Engineer: What is the target, and where is the site?

Analyst: It is a bacterial transcriptional regulator of the Rrf2 family. The site is mostly helical, mixing hydrophobic and aromatic side chains with positive charges.

Engineer: Here is the target: MQVSKTLDYAVRSLSFMASSVDENITIKLVSEKQHIPHSYLAKIMRKLVQRGILSSSSGPDGGYFFKKDPKSISLKEVYEAIEGDLQLVDCMDGDQVCELFKTCNQRTIWDHLQLNTLDFLSKISVKDIATKKFILKLRGEHERGIKN

And the starting minibinder, 63 residues long: GELSEEELRDRFFRYFERNMDDIDDLFDDWLRRNGLEDDPDDPDIYEQFYEDMYEDYARRVRR

The predicted pose of the binder on its target:
């Protein structure tokens, strides 16, 4: 699994917007502050609107705002909006796609990893990223090792 | 006198942002013409498309 430039830009943009005092944010402002090409950012913002994470305002001074509270927007939701469903192997959709589906010894391992990854992403909100609070908690737990 | 490069780019970006549905169709056509259908999510490729559109726009406005 690799974090694409598109996902990186989307997360940067959403965390910047979640930290802003203004609810309505223009592409030019995000592009300037987050160093994202404005043409590509427009494409990302449109996708985030289509997936119900953002809304857009009309008019020549139009911008973007959260459709729901950033605390309620998980990183899983952002990942799925940008990348689609997480599939570690092509045969995840059952025996109609892979002739070895019923006999594949590896599938259980990849299913488990995929579910764990999605579960982890579902626990991180856009607001957590914007405040860096989750990052600090994660560092503290990792540095102290595994707790009993 | 004539519109500055900065003013032309601002006007074009406002048009671009407001017409993204039409722009998506043009991008698909552009990818086919340039043999780039395999990498539609690369930001550098998208910027090349954007700059090509801007150059066409600027030529039309300045004649």
């Amino acid at each position: 699994m690799q974090v694409s430039k598109t996902l990186d830009y989307a997360v940067r943009s959403l965390s910047f917007m979640a930290s802003s005092v203004d609810e309505n944010i223009t592409i030019k402002l995000v592009s300037e502050k987050q160093h994202i090409p404005h043409s590509y950012l427009a494409k990302i913002m449109r996708k985030l609107v289509q997936r119900g994470i953002l809304s857009s305002s009309s008019g020549p001074d139009g911008g973007y705002f959260f459709k729901k509270d950033p605390k309620s927007i998980s990183l899983k939701e952002v990942y799925e909006a940008i990348e689609g469903d997480l599939q570690l192997v092509d045969c995840m959709d059952g025996d109609q796609v892979c002739e070895l589906f019923k006999t594949c010894n590896q599938r259980t391992i990849w299913d488990h990893l995929q579910l764990n990854t999605l579960d982890f992403l579902s626990k991180i909100s856009v607001k957590d990223i914007a405040t860096k609070k989750f990052i600090l908690k994660l560092r503290g737990e990792h540095e102290r090792g595994i707790k009993n | 006198g004539e519109l500055s490069e900065e003013e032309l780019r601002d006007r074009f970006f406002r048009y671009f942002e407001r017409n993204m549905d039409d722009i998506d169709d043009l991008f698909d056509d552009w990818l086919r013409r340039n043999g780039l259908e395999d990498d539609p999510d690369d930001p550098d490729i998208y910027e090349q498309f954007y700059e090509d559109m801007y150059e066409d726009y600027a030529r039309r406005v300045r004649r």

How do they meet?

Analyst: All structures and changes in binding here are computed, not measured. The binder's first helix, including Phe13, Met20, Asp21 and Asp24, lies along target Ile27, His38, Ala42, Lys43 and Arg46. A loop and the second helix, bearing Pro43, Tyr46 and Tyr50, cover target Tyr9, Ser39 and Tyr40.

Engineer: What does swapping the binder's Phe13→His + Asp21→Leu + Tyr46→Ser do?

Analyst: Predicted affinity is far lower, and no reliable pose emerges. The variant gives up a salt bridge to target Arg46 and alters rings that rest on target Ile27 and Tyr40. Any of these could be responsible.

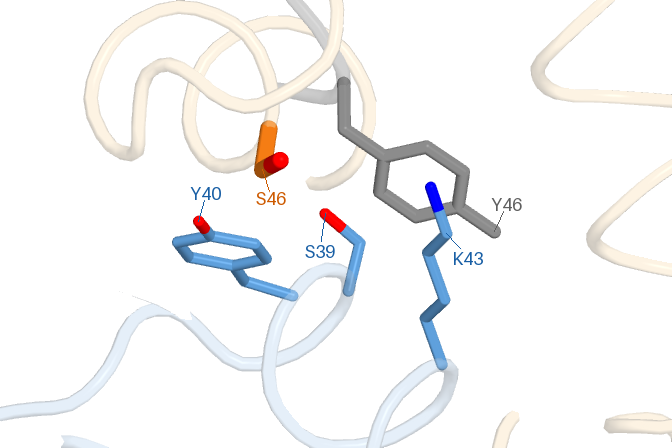
Tyr46→Ser beside target Ser39, Tyr40 and Lys43, with the old side chain gray, the new orange and the target's residues blue. These views use one predicted model apiece and draw its polar contacts as dashes; a bond that most other predictions lack is treated as absent in the text.

Engineer: And Asp10→Glu + Pro40→Arg + Tyr46→Phe?

Analyst: Predicted affinity is essentially unchanged, so we keep the start. Phe46 touches target Ser39, Tyr40 and Lys43 as tyrosine does, suggesting the hydroxyl is dispensable. Salt bridges to target Lys28 and Lys43 disappear, while binder Glu47 gains a hydrogen bond to target Ser39.

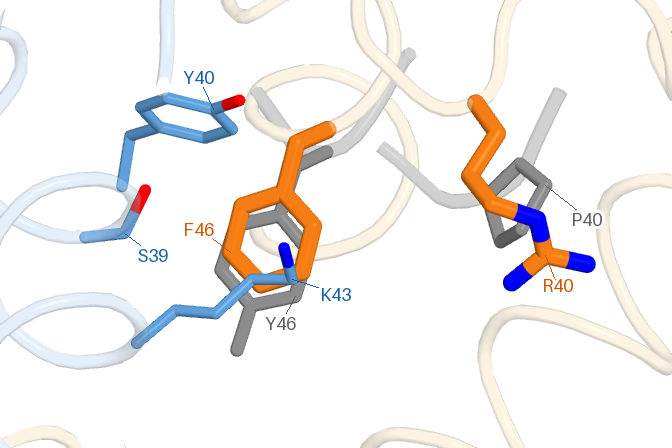
Tyr46→Phe + Pro40→Arg with target Ser39, Tyr40 and Lys43.

Engineer: What about Pro40→Glu + Asp41→Asn + Arg63→Gln?

Analyst: It is predicted to bind better and becomes the working design. Asn41 keeps the backbone hydrogen bond to target Tyr40 but loses the salt bridge to target Lys43. Neither Glu40 nor Gln63 makes lasting contact, so the contacts leave the gain unexplained.

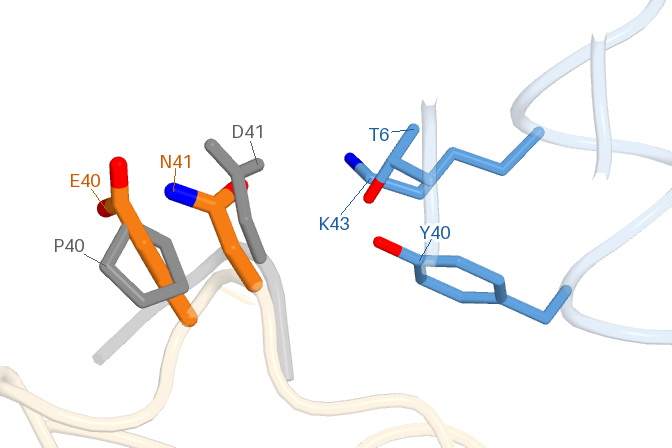
Asp41→Asn + Pro40→Glu near target Thr6, Tyr40 and Lys43.

Engineer: On that design, Ser4→Thr + Asp24→Leu?

Analyst: Predicted affinity is lower, and both are dropped. In the first helix, Leu24 trades a salt bridge with target Arg46 for packing against that residue and Lys43. Position 4 lies off the interface, but its effect cannot be separated out.

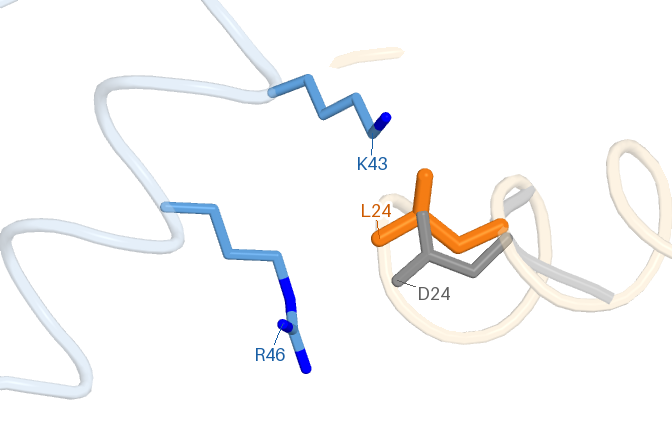
Asp24→Leu beside target Lys43 and Arg46.

Engineer: How does Glu17→Tyr + Arg18→Asn + Pro43→Gln fare?

Analyst: It is predicted to bind worse and is set aside. Tyr17 extends from target Ile27 and Tyr64 to Ala42, Gly59 and Pro60, Gln43 adds hydrogen bonds to target Lys5 and Tyr9, and Asn18 stays marginal. These richer contacts don't explain the decline; losing a rigid proline near the second helix's start might.

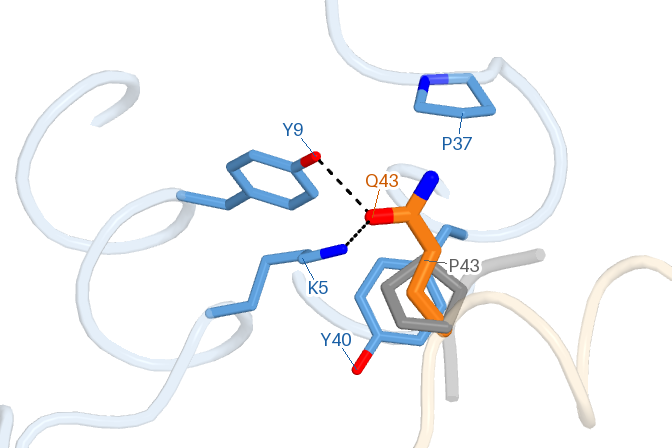
Pro43→Gln among target Lys5, Tyr9, Pro37 and Tyr40.

Engineer: Pro43→Ile + Tyr46→Gln?

Analyst: Predicted affinity is much lower, with the binder's placement uncertain. Both original rings lean on target Tyr40, and a branched chain and a polar amide may fit that aromatic surface poorly.

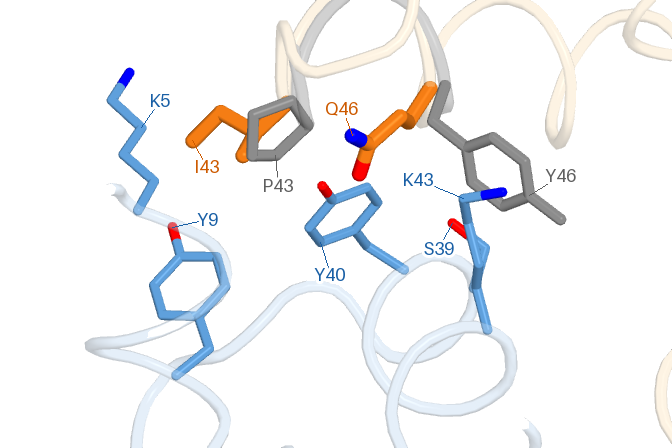
Pro43→Ile + Tyr46→Gln laid onto the earlier pose, near target Tyr9, Tyr40 and Lys43.

Engineer: What happens with Asp10→Glu + Pro43→Tyr + Tyr46→Met?

Analyst: This is predicted to bind far worse, without a dependable pose. Binder Asp10 has no steady partner in the working design, so suspicion falls on the others. Tyrosine may crowd proline's spot by target Tyr9, and methionine offers target Tyr40 no flat face.

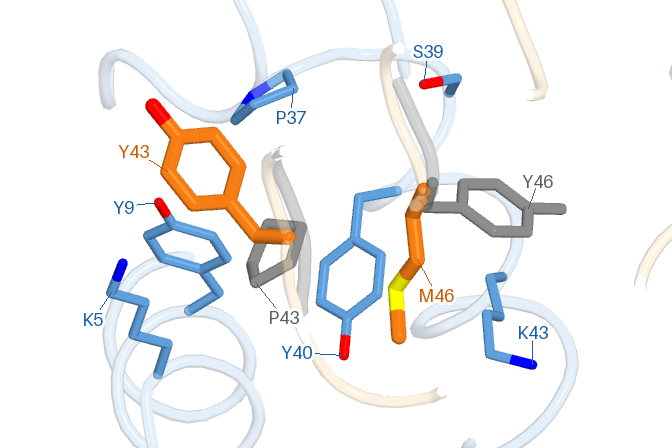
Pro43→Tyr + Tyr46→Met overlaid on the earlier pose, beside target Tyr9, Pro37 and Tyr40.

Engineer: And Asp24→Leu + Tyr46→Phe?

Analyst: Predicted affinity is far higher, making this the working design. Leu24 gives up the salt bridge to target Arg46 and joins Phe46, which retains tyrosine's partners, against target Lys43. Plausibly both suit that lysine's hydrocarbon stem. Binder Glu17 also gains packing on target Tyr64, Asp21 a hydrogen bond to target Gln50, and Glu40 a backbone hydrogen bond to target Lys43. Neither swap helped in its earlier company, so neither gets sole credit.

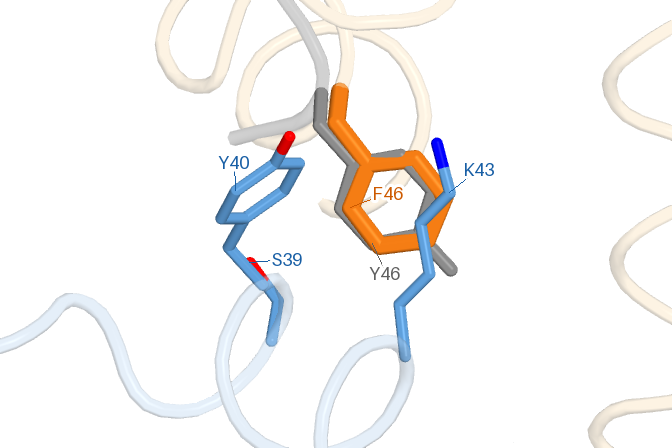
Tyr46→Phe against target Ser39, Tyr40 and Lys43.

Engineer: From there, Phe13→Asn + Asn41→Met + Glu47→Trp?

Analyst: Predicted affinity is far lower, and the pose is unresolved. Asparagine probably cannot replace the ring covering target Ile27, His38 and Ala42. The loop's link to target Tyr40 may also suffer, and bulky tryptophan replaces a residue that only grazes the target.

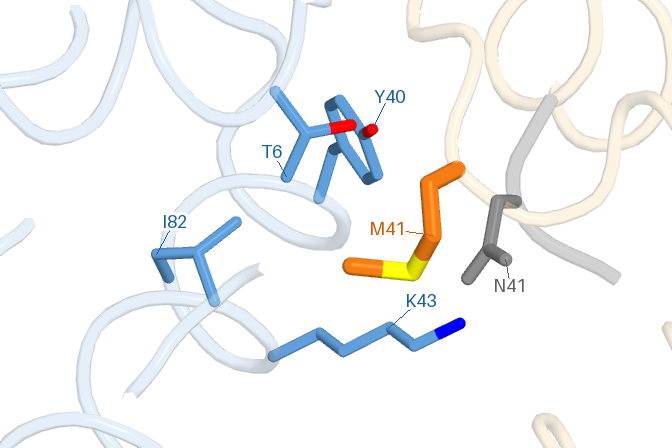
Asn41→Met near target Thr6, Tyr40, Lys43 and Ile82.

Engineer: How about Glu17→Gln + Asp42→Ala + Phe46→Trp?

Analyst: It is predicted to bind much worse, with no trustworthy placement. Tryptophan may be too large beside target Tyr40 and Lys43. However, Gln17 could weaken the hydrogen bond to target Tyr64, and Ala42 could unsettle the binder's loop.

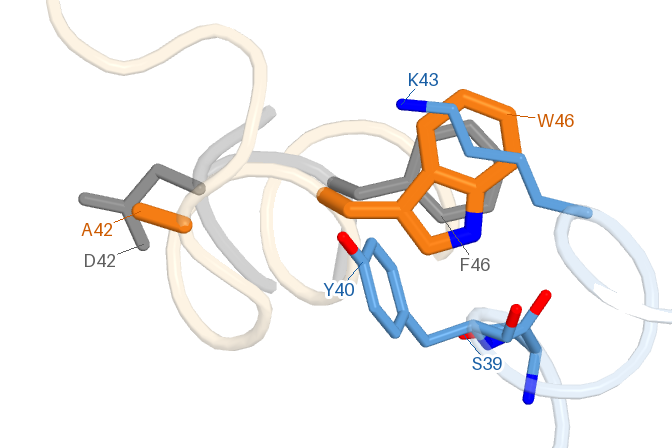
Phe46→Trp + Asp42→Ala by target Ser39, Tyr40 and Lys43.

Engineer: Phe13→Lys + Phe46→Tyr?

Analyst: Again predicted affinity is far lower and the pose uncertain. Earlier designs dock with Tyr46, so the likelier cause is a charged lysine on the hydrophobic patch around target Ile27.

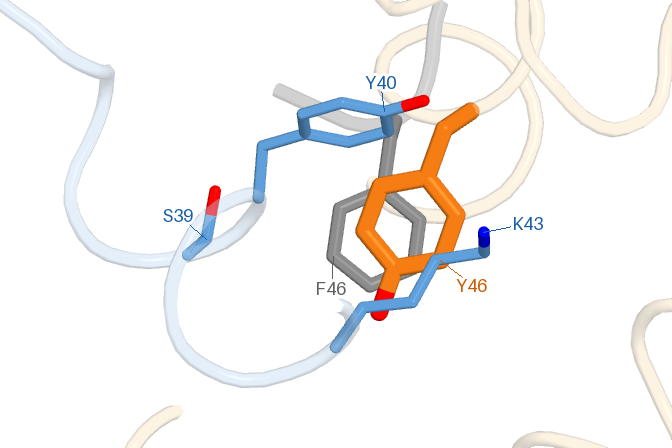
Phe46→Tyr beside target Ser39, Tyr40 and Lys43.

Engineer: What comes of Leu24→Lys + Asp42→Glu + Glu47→Asp?

Analyst: The variant is predicted to bind far worse and finds no convincing pose. Lys24 would bring positive charge toward target Lys43 and Arg46, which may repel it. The other swaps preserve charge at positions that merely brush the target.

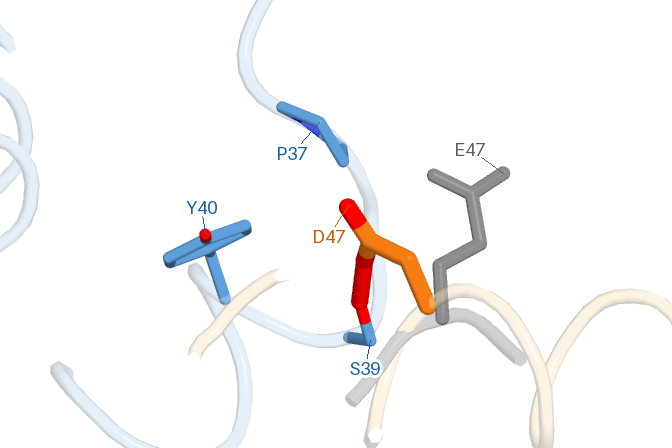
Glu47→Asp near target Pro37, Ser39 and Tyr40.

Engineer: And Leu24→Ile + Glu40→Lys + Asp42→His?

Analyst: Predicted affinity is lower. Ile24 hardly reaches target Lys43, where leucine packs. Lys40 keeps the backbone hydrogen bond and His42 still skims target Tyr40, but losing acidic groups near a basic surface may cost something too.

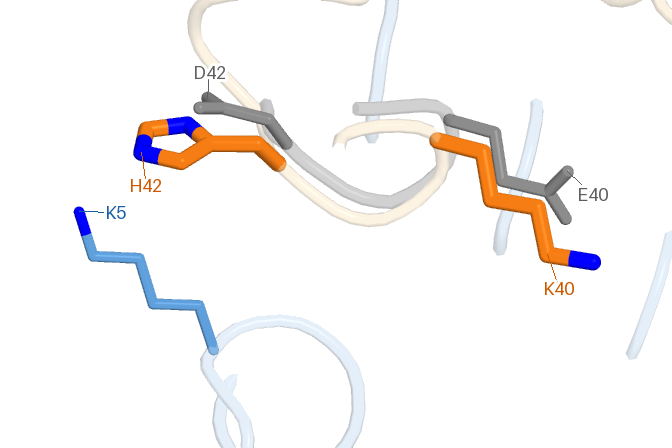
Glu40→Lys + Asp42→His with target Lys5.

Engineer: What of Asp21→Arg + Asp42→Glu + Glu47→Leu?

Analyst: It is predicted to bind far worse. Asp21 pairs with target Arg46 and hydrogen-bonds to Gln50; arginine instead sets like charges together, a likely penalty. Leu47 gains packing on target Pro37, while the binder's loop exchanges its backbone bonds to target Tyr40 and Lys43 for bonds to Thr6.

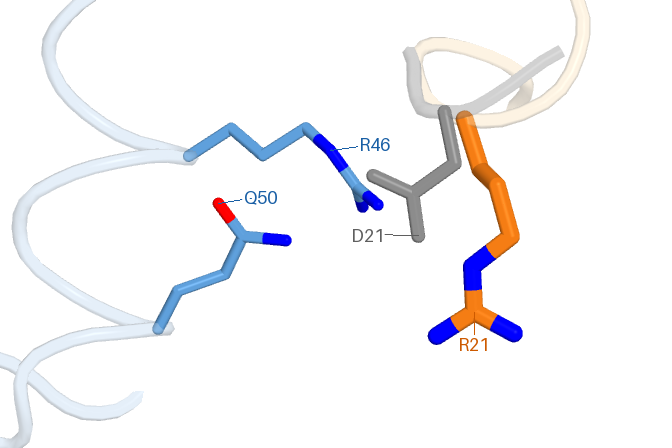
Asp21→Arg facing target Arg46 and Gln50.

Engineer: Phe13→Leu + Glu47→Asp?

Analyst: Predicted affinity is much lower, although Asp47 gains a hydrogen bond to target Ser39. Leu13 holds on to target His38 but loses Ile27 and Ala42, and binder Glu17 stops packing against target Tyr64. Hydrophobicity alone seems insufficient without the ring's reach.

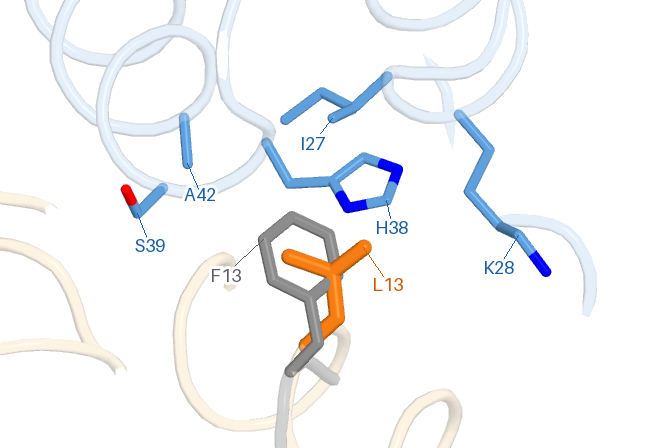
Phe13→Leu among target Ile27, His38 and Ala42.

Engineer: How does Leu24→Arg + Tyr50→Phe do?

Analyst: It is predicted to bind far worse, with no reliable pose. Arg24 would face the positive target Lys43, and Phe50, in the second helix, lacks the hydroxyl for hydrogen bonding to target His38. Either could matter.

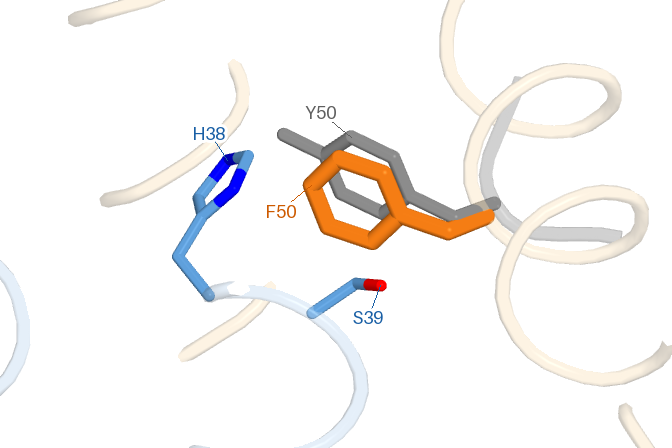
Tyr50→Phe placed on the earlier pose, beside target His38 and Ser39.

Engineer: And Leu24→Lys + Asn41→Ser + Pro43→Lys?

Analyst: Predicted affinity is far lower, and the placement is in doubt. The new lysines would approach target Lys43 and Lys5, suggesting repulsion, while displacing nonpolar packing. Serine's effect on the loop's bond to target Tyr40 is unknown.

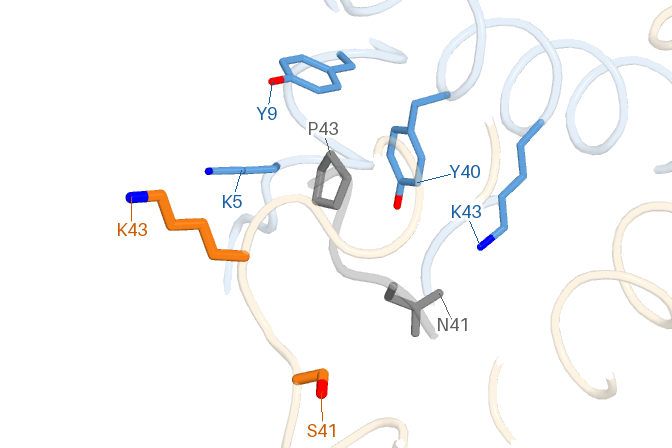
Pro43→Lys + Asn41→Ser laid onto the earlier pose, near target Lys5, Tyr9, Tyr40 and Lys43.

Engineer: Which design comes out best?

Analyst: The one carrying Asp24→Leu + Pro40→Glu + Asp41→Asn + Tyr46→Phe + Arg63→Gln. It is predicted to bind far better than the start, with a confidently modelled interface.

Its sequence is: GELSEEELRDRFFRYFERNMDDILDLFDDWLRRNGLEDDENDPDIFEQFYEDMYEDYARRVRQ

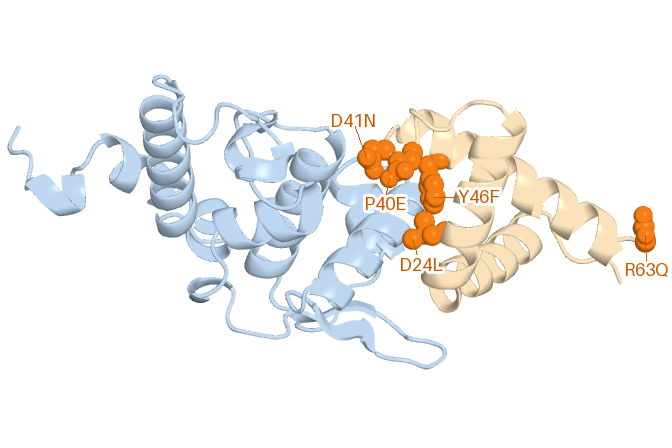
The final complex, with the target pale blue, the binder pale orange and the changed side chains as orange spheres.

Engineer: So what does this target want from a binder?

Analyst: Every variant combines swaps, so single-position lessons are inferences. On the first helix, the predictions favor Phe13 spanning target Ile27, His38 and Ala42, Glu17 bonding to target Tyr64, and acidic Asp21 meeting target Arg46 and Gln50. Binder Phe16 and Met20 add packing but are never varied.

They favor Leu24 together with Phe46 around target Lys43, and a loop whose Glu40 and Asn41 make backbone hydrogen bonds to target Lys43 and Tyr40. On the second helix, they favor compact Pro43 against target Tyr9 and Tyr40, and Tyr50 bonding to target His38.

They disfavor positive charge at binder positions 21, 24 and 43, replacing Phe13 or Pro43, and anything tried at 46 other than phenylalanine or tyrosine. Extra contacts alone do not ensure higher predicted affinity.